# An antibody Fv against a Bacillales cytosolic protein, mutation by mutation

The target is a cytosolic protein from Bacillales: MEYTYPIDVDWSQEEMVAVISFFNAIEAYYESQVERELLMIRYREFKQVVPGKADEKNMFNDFKQQSGYDSYQVVKQAKQNPDQKTLKNS

The starting Fv, with heavy (H:) and light (L:) chains each numbered sequentially: VH: QVQLVQSGAEVKKPGASVKVSCKASGYTFTRYSMHWVRQAPGQGLEWMGRIDAGNGDTKYAPRLQDRVTMTRDTSTSTVYMELSSLRSEDTAVYYCARSTIMIYSLHYWGQGTTVTVSS VL: DVVMTQSPLSLPVTLGQPASISCKSSQSESPLLMALLLNWFQQRPGQSPRRLIYEASIRASGVPDRFSGSGSGTDFTLKISRVEAEDVGVYYCMQYLDYPLTFGQGTRLEIK

Computed backbone of the complex, before any changes:
């Protein structure tokens, strides 16, 4: 399997899935759309693997540098729009 | 909108080579990989390989790796797939398809290019 | 190479009735990652493939909710709750876990 940043080789399979699944939801926001509830579930699971704010910031920056997608803005939009069933880049 | 527009149909003789193009628009070309998938008449889909449009790195299906070459031109946002030493079993529709680094899927597909190899 | 085995290969269905397509993976060592990297495509007659499902169960944008995907480990299923005339075509599963990427053989769905 070809892994992308930010994968840590020391993570369990469950931890890898949690992190990859979160960034897949970020990409879906920009490429099409994502269910708000799914995004928030994946963010919480991501935070269990990456609880520190400094580590989260570094991973979001690395992902943005590689993909152009702003994970911070996507999570912010999800939190600020609790009544929206789906979110997308507009 | 994301668009992948492929070059036109080709008719080739056995032993020749074919080079199919895929011109991308509507996104940042260098941030994504482009895949090639072919489909022989009445058959299923076969992955041929992919190229990272940003750095030019390639990965080819082992069955084809001695005959396939993929390149890209960042100034025209175009990917090329060249298949050499053509055989009749290479008759197929050839598709380009874009993925991203994070969603491991082939989201956008070109219209397909028919390559006919006839003796 | 990871072999993806679909069944049935030919699926005649009455309009309005459900359809179910199985996809089994020969790779069993990464069951959670396989589900994350399992895709379904639809190819209507004369058209390019289009993505229906990614991550085994997430509908792509614009795909009707009568399509659903499920499964884990090595066994995955695509279901159509009520088949419509526009659903005629060939359905493929694909795995992105290991290179080379591999597709199932395809399941041809037809209206009987």
């Amino acid at each position: 399997m070809e892994y992308t940043y930010p994968i840590d080789v020391d993570w369990s399979q469950e931890e890898m899935v949690a992190v990859i699944s979160f960034f897949n939801a970020i990409e879906a926001y920009y490429e099409s759309q994502v269910e708000r509830e799914l995004l928030m579930i994946r963010y919480r699971e991501f935070k269990q693997v990456v609880p520190g704010k400094a580590d989260e910031k570094n991973m979001f920056n690395d992902f943005k540098q590689q993909s152009g997608y702003d994970s911070y803005q996507v999570v912010k939009q999800a939190k600020q729009n609790p009544d929206q069933k789906t979110l997308k880049n507009s | 909108q994301v668009q992948l527009v492929q070059s036109g149909a080709e008719v080739k003789k056995p032993g020749a080579s074919v080079k199919v193009s895929c011109k991308a628009s509507g996104y940042t070309f260098t941030r994504y990989s482009m895949h090639w998938v072919r489909q022989a008449p009445g058959q299923g889909l076969e992955w041929m390989g992919r190229i990272d449009a940003g750095n030019g790195d390639t990965k080819y299906a082992p069955r084809l790796q001695d005959r396939v070459t993929m390149t890209r031109d960042t100034s025209t946002s175009t990917v090329y797939m060249e298949l050499s030493s053509l055989r009749s079993e290479d008759t197929a529709v050839y598709y380009c398809a874009r993925s991203t680094i994070m969603i491991y899927s082939l989201h956008y597909w070109g219209q397909g290019t028919t390559v006919t190899v006839s003796s | 190479d990871v072999v993806m085995t679909q069944s049935p290969l030919s699926l005649p269905v009455t309009l309005g009735q459900p359809a179910s397509i199985s996809c089994k993976s020969s790779q069993s060592e990464s069951p959670l990652l396989m589900a994350l990297l399992l895709n379904w495509f639809q190819q209507r007659p004369g058209q390019s493939p289009r993505r229906l499902i990614y991550e085994a169960s997430i509908r792509a944008s614009g795909v009707p909710d009568r399509f659903s995907g499920s499964g884990s480990g090595t066994d995955f299923t695509l279901k159509i709750s009520r088949v419509e005339a526009e659903d005629v075509g060939v359905y493929y599963c694909m795995q992105y876990l290991d290179y080379p990427l591999t597709f199932g053989q395809g399941t041809r769905l037809e209206i009987k």

Every structure and effect here is a computed prediction, with nothing measured in a lab.

## CDR-H3 and the light-chain loops

H:R98T with L:S61Y versus the starting Fv, our initial reference: the advantage in predicted binding goes to the reference. There, H:R98 forms a salt bridge with target E31, while L:S61 only grazes target S32. Threonine cannot supply that charge, a plausible cost, but the paired mutations and an unreliable modelled pose leave the cause open.

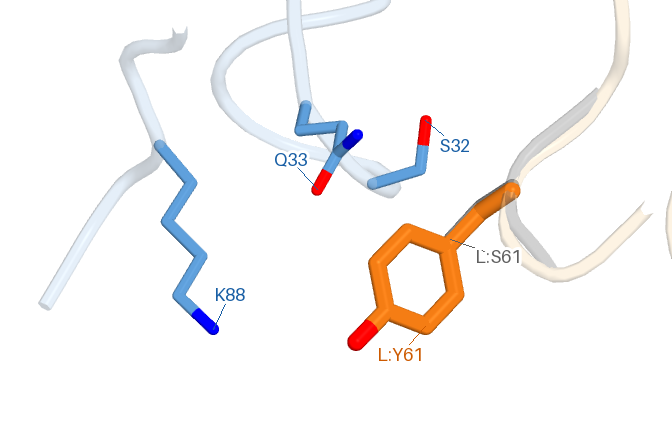
L:S61Y, overlaid on the reference pose near target S32, Q33 and K88, with the old side chain gray, the new one orange and target residues blue. These views use one predicted model apiece and draw its polar contacts as dashes; the description keeps to bonds found in a majority of the models.

For the design with H:I103F and L:L37F, predicted binding strength grows. H:I103 lies against target N24, E27 and A28, whereas phenylalanine exchanges A28 for the aromatic Y5, F23 and F63. L:L37 has no stable partner, but L:F37 reaches target Y5 and I20. The rings probably bury more hydrophobic surface, and both enter the reference.

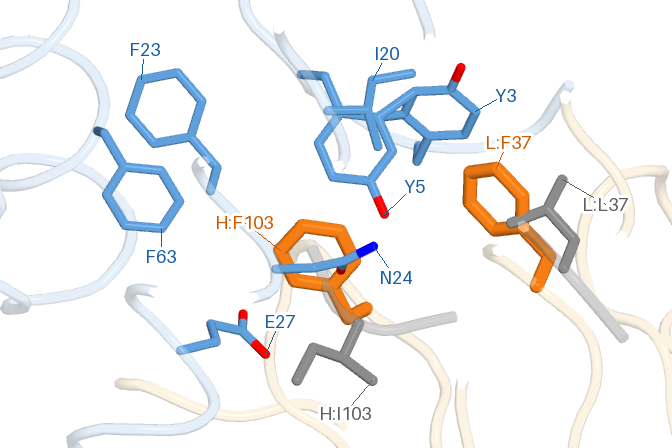
H:I103F and L:L37F among target Y5, I20, F23 and F63.

H:F103E with L:L36R, placed in the reference, seems highly unfavorable to predicted binding. H:F103 sits among the target's aromatic rings, and L:L36 covers target V17, I20 and S21. The new design cannot be positioned reliably, but burying charges against these largely nonpolar patches is probably costly.

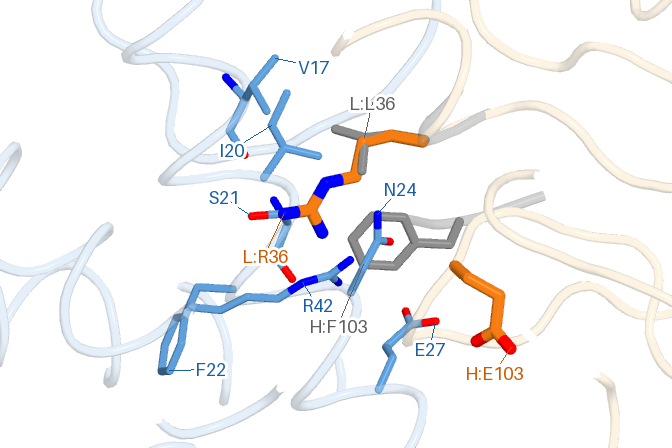
H:F103E and L:L36R, overlaid on the reference pose near target V17, I20, N24 and E27.

Next come H:R31T, L:Y96F and L:L97I, and the predicted call is reduced binding. H:R31 rests on target G68, while threonine merely brushes Q66 and S67. L:F96 loses the tyrosine's faint contact with target Y5, and L:I97 still meets target M1. Elsewhere, H:F103 parts from target F23. Looser packing may be responsible, though no single mutation can be blamed.

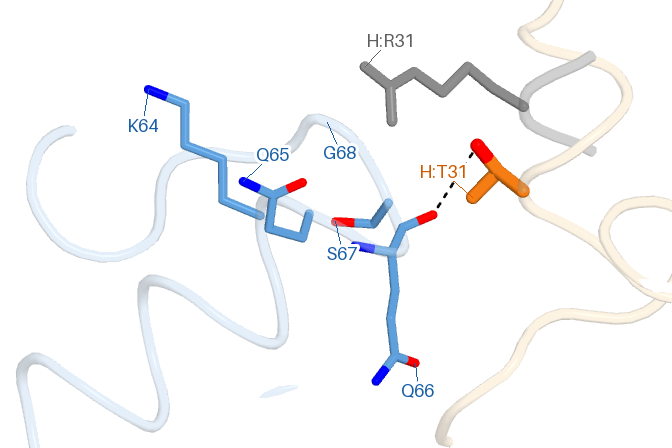
H:R31T beside target Q66, S67 and G68.

## The tip of CDR-H3

If H:M102I and H:F103Q are made, binding is expected to be better. Isoleucine keeps methionine's contacts with target Y5 and F63, trades P6 for T4 and E27, and moves its backbone hydrogen bond from Y5 to E27. Glutamine gives up the aromatic contacts but hydrogen-bonds to target E27, as the H:I101 backbone now does. This polar network may offset the lost ring. The design becomes the reference.

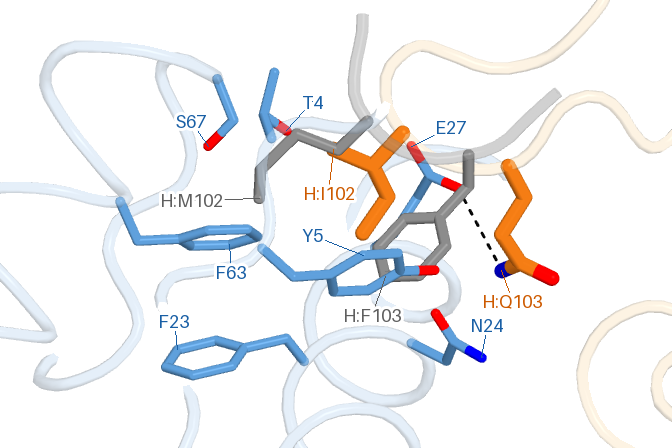
H:M102I and H:F103Q with target T4, Y5, N24, E27 and F63.

H:I102M with L:S30L versus the reference: a tie in predicted binding. Methionine retains isoleucine's contacts and adds target S67, while leucine settles against target Q13, which serine only skims. The added contacts bring no evident gain, so neither mutation is kept.

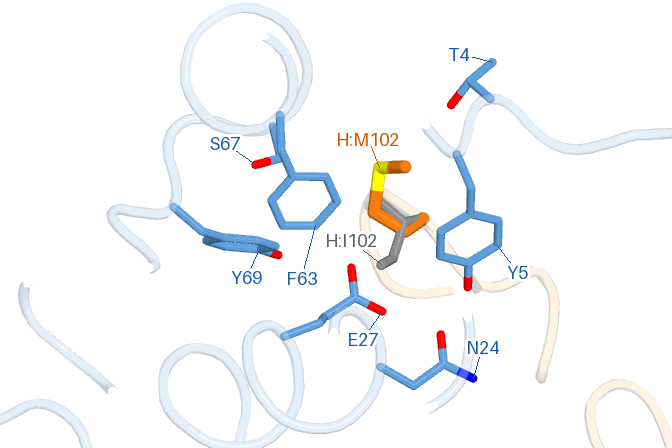
H:I102M near target Y5, E27, F63 and S67.

For the design with H:Q103F and H:Y104G, predicted binding strength shrinks sharply. Hydrogen bonds from H:Q103 to target E27 and from H:Y104 to target E2 disappear. Phenylalanine misses the aromatic patch and only grazes target E2. Glycine may leave the loop too flexible to position its neighbor.

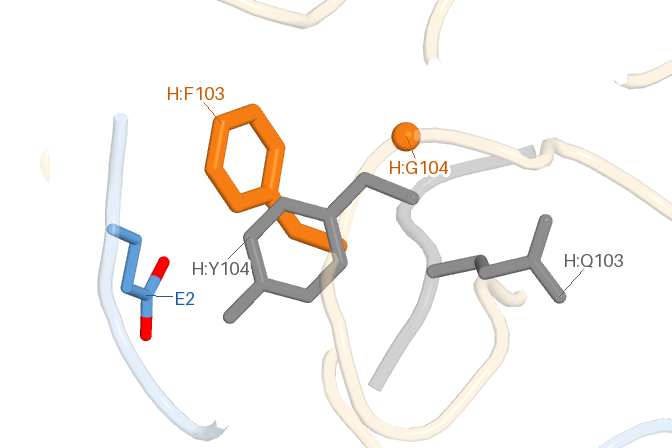
H:Q103F and H:Y104G near target E2, with the reference overlaid on the new pose.

H:Q103F, L:S30L and L:D98E together seem favorable to predicted binding. The pose shifts, and phenylalanine replaces glutamine's hydrogen bond with packing among target Y5, I20, F23, N24, E27 and F63. L:L30 goes beyond serine's light touch to rest on target Y3 and Q13. L:E98 reaches target M1 and Y3, whereas the shorter aspartate has no lasting contact. With H:Y104 present, the ring finds the aromatic patch, suggesting that its value depends on its surroundings. All three mutations join the reference.

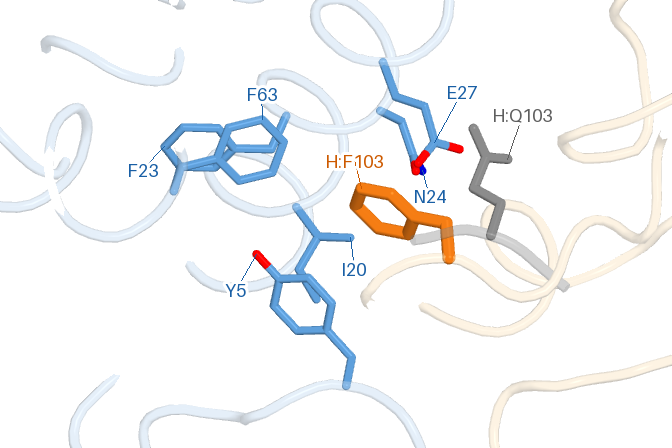
H:Q103F among target Y5, I20, F23, N24, E27 and F63.

For H:I102L with L:F37Y, the predicted call is reduced binding. Leucine keeps target Y5 but exchanges F63 and Q66 for F23 and E27. L:Y37 also keeps target Y5, yet both it and H:F103 lose I20. The altered branching or the added hydroxyl may disturb this hydrophobic cluster.

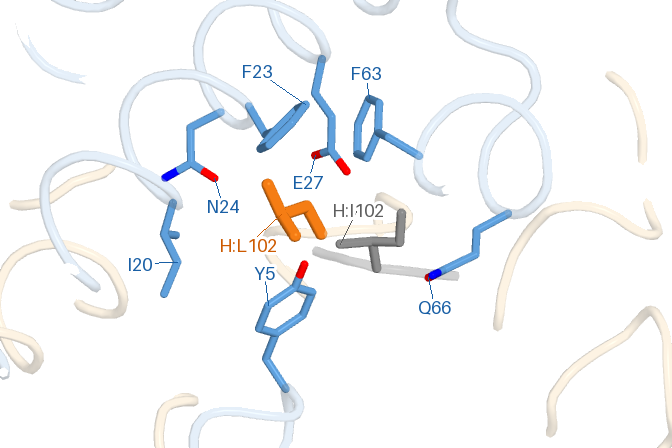
H:I102L with target Y5, F23, E27, F63 and Q66.

## Around the target's N-terminus and E27

If H:K59N and L:S61T are made, binding is expected to be comparable. Asparagine loses lysine's salt bridge to target E2, and threonine, like serine, only skims the target around S32. That salt bridge appears dispensable, perhaps because water competes for its charges. The reference stays.

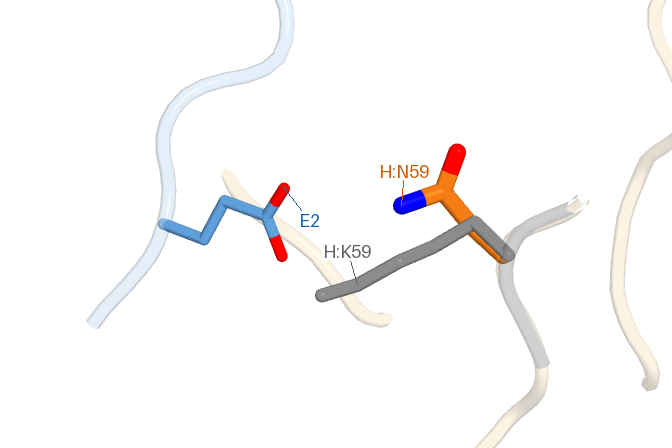
H:K59N beside target E2.

H:T100S with L:Y96I versus the reference: predicted binding is level. Serine loses threonine's packing against target E27 and E31, but retains a hydroxyl and the hydrogen bond to E27. L:Y96 bonds to target T4 through its backbone, which isoleucine can also do. These preserved bonds may explain the tolerance, and neither mutation is carried forward.

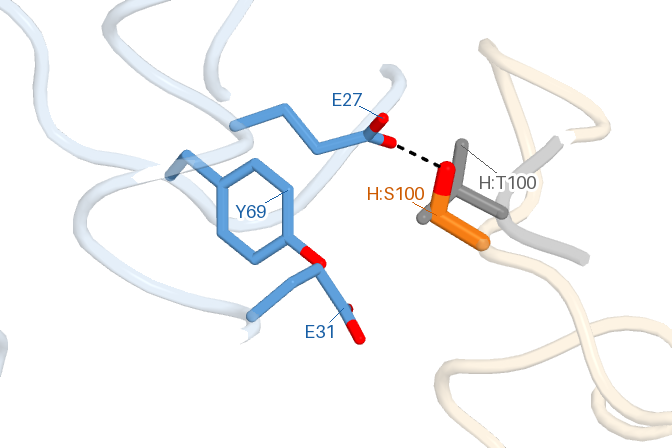
H:T100S near target E27, E31 and Y69.

For the design with H:T100H and H:I102Y, predicted binding strength falls steeply. Histidine touches target E27 and Y69 but lacks threonine's hydrogen bond to E27. Tyrosine gains a hydrogen bond to target Q66 while losing isoleucine's contact with F63, and H:F103 leaves target I20. The larger side chains probably crowd the loop.

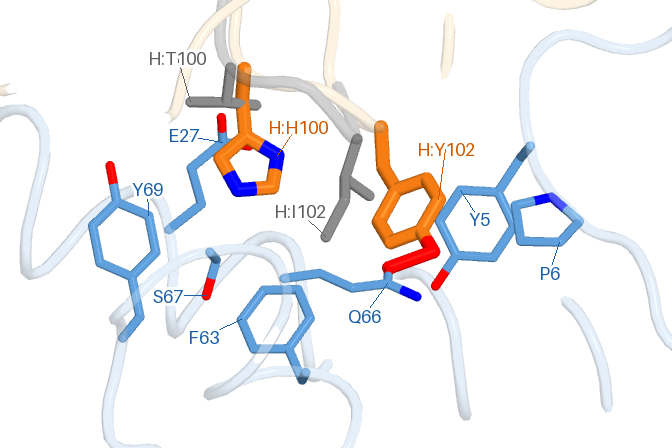
H:T100H and H:I102Y with target Y5, E27, F63, Q66 and Y69.

Placed in the reference, H:I101R with L:E98Q seems favorable to predicted binding. Arginine, like isoleucine, hardly reaches target Q66, and glutamine covers target M1 and Y3 as glutamate does. The contacts do not explain the gain, although a more positive Fv might suit this acidic target. Both mutations are kept.

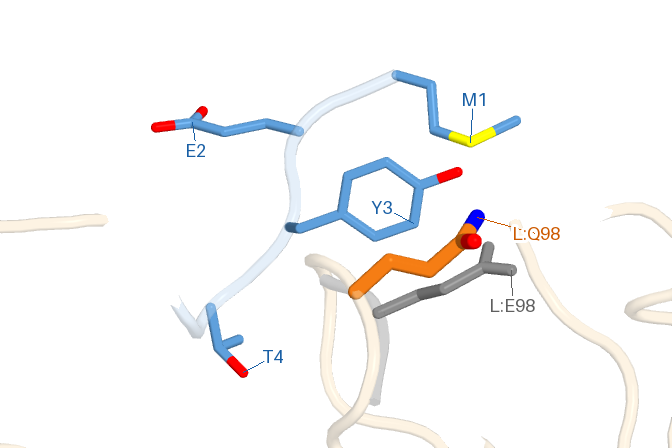
L:E98Q beside target M1, E2, Y3 and T4.

With H:F103K and L:Q98Y, the predicted call is greatly reduced binding. Of phenylalanine's partners, lysine retains only target E27. Tyrosine loses glutamine's contact with target Y3 and scarcely meets M1. Vacating the aromatic patch and loosening the N-terminal contacts may both contribute.

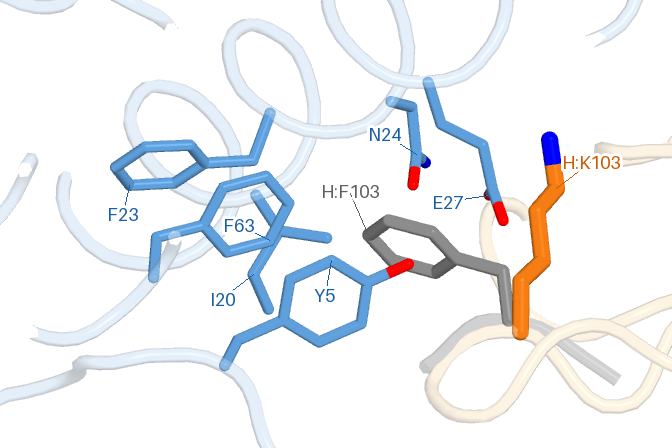
H:F103K with target Y5, I20, F23, E27 and F63.

## CDR-L1 and the helix around target Q13

If L:P31E, L:L32Y and L:F37W are made, binding is expected to be far poorer. In the reference, L:P31 brushes target Q13, L:L32 lies against Q13 and E14 with a backbone hydrogen bond to Q13, and L:F37 covers target Y5 and I20. No dependable pose emerges for the new design. Losing proline's rigidity while enlarging two side chains may spoil the loop's fit.

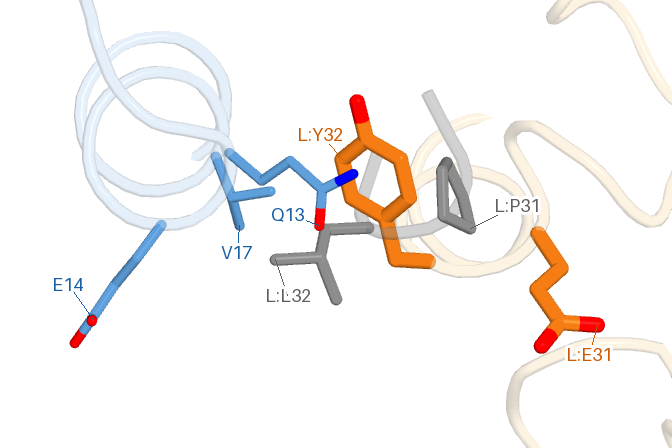
L:P31E and L:L32Y near target Q13, E14 and V17.

## The whole interface

The best design carries H:I101R, H:M102I, H:I103F, L:S30L, L:L37F and L:D98Q, and its predicted binding is far better than the starting Fv's.

Its sequence: VH: QVQLVQSGAEVKKPGASVKVSCKASGYTFTRYSMHWVRQAPGQGLEWMGRIDAGNGDTKYAPRLQDRVTMTRDTSTSTVYMELSSLRSEDTAVYYCARSTRIFYSLHYWGQGTTVTVSS VL: DVVMTQSPLSLPVTLGQPASISCKSSQSELPLLMALFLNWFQQRPGQSPRRLIYEASIRASGVPDRFSGSGSGTDFTLKISRVEAEDVGVYYCMQYLQYPLTFGQGTRLEIK

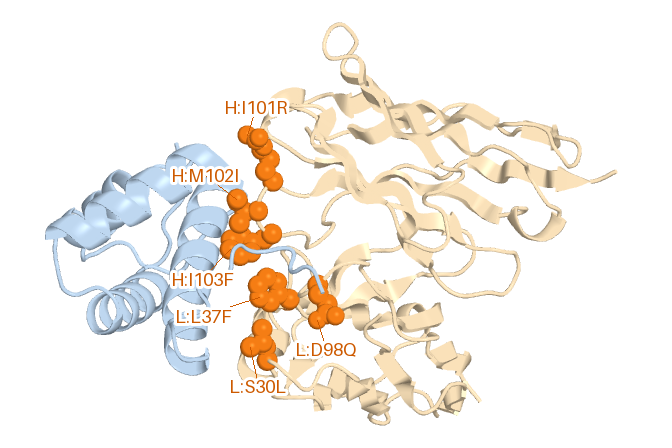
The whole complex, with the target pale blue, the Fv pale orange and side chains that differ from the start as orange spheres.

The predictions favor a hydrophobic center, with H:I102, H:F103 and L:F37 covering target Y5, I20, F23 and F63. Methionine appears tolerable at H:102, and glutamine at H:103 offers a polar alternative that bonds to target E27. Leucines at L:30, L:32, L:33 and L:36 extend the interface along the target helix from Q13 to S21.

Around that center, they favor a small hydroxyl side chain at H:100 for target E27, arginine at H:98 for target E31, and tyrosine at H:104. CDR-L3 holds the target's N-terminus through backbone hydrogen bonds and packing, and neutral L:Q98 is favored in combination with H:R101.

The changes to avoid, each seen only alongside other mutations, are charges at H:103 or L:36, glycine at H:104, bulky rings at H:100 and H:102, and tyrosine or tryptophan at L:37.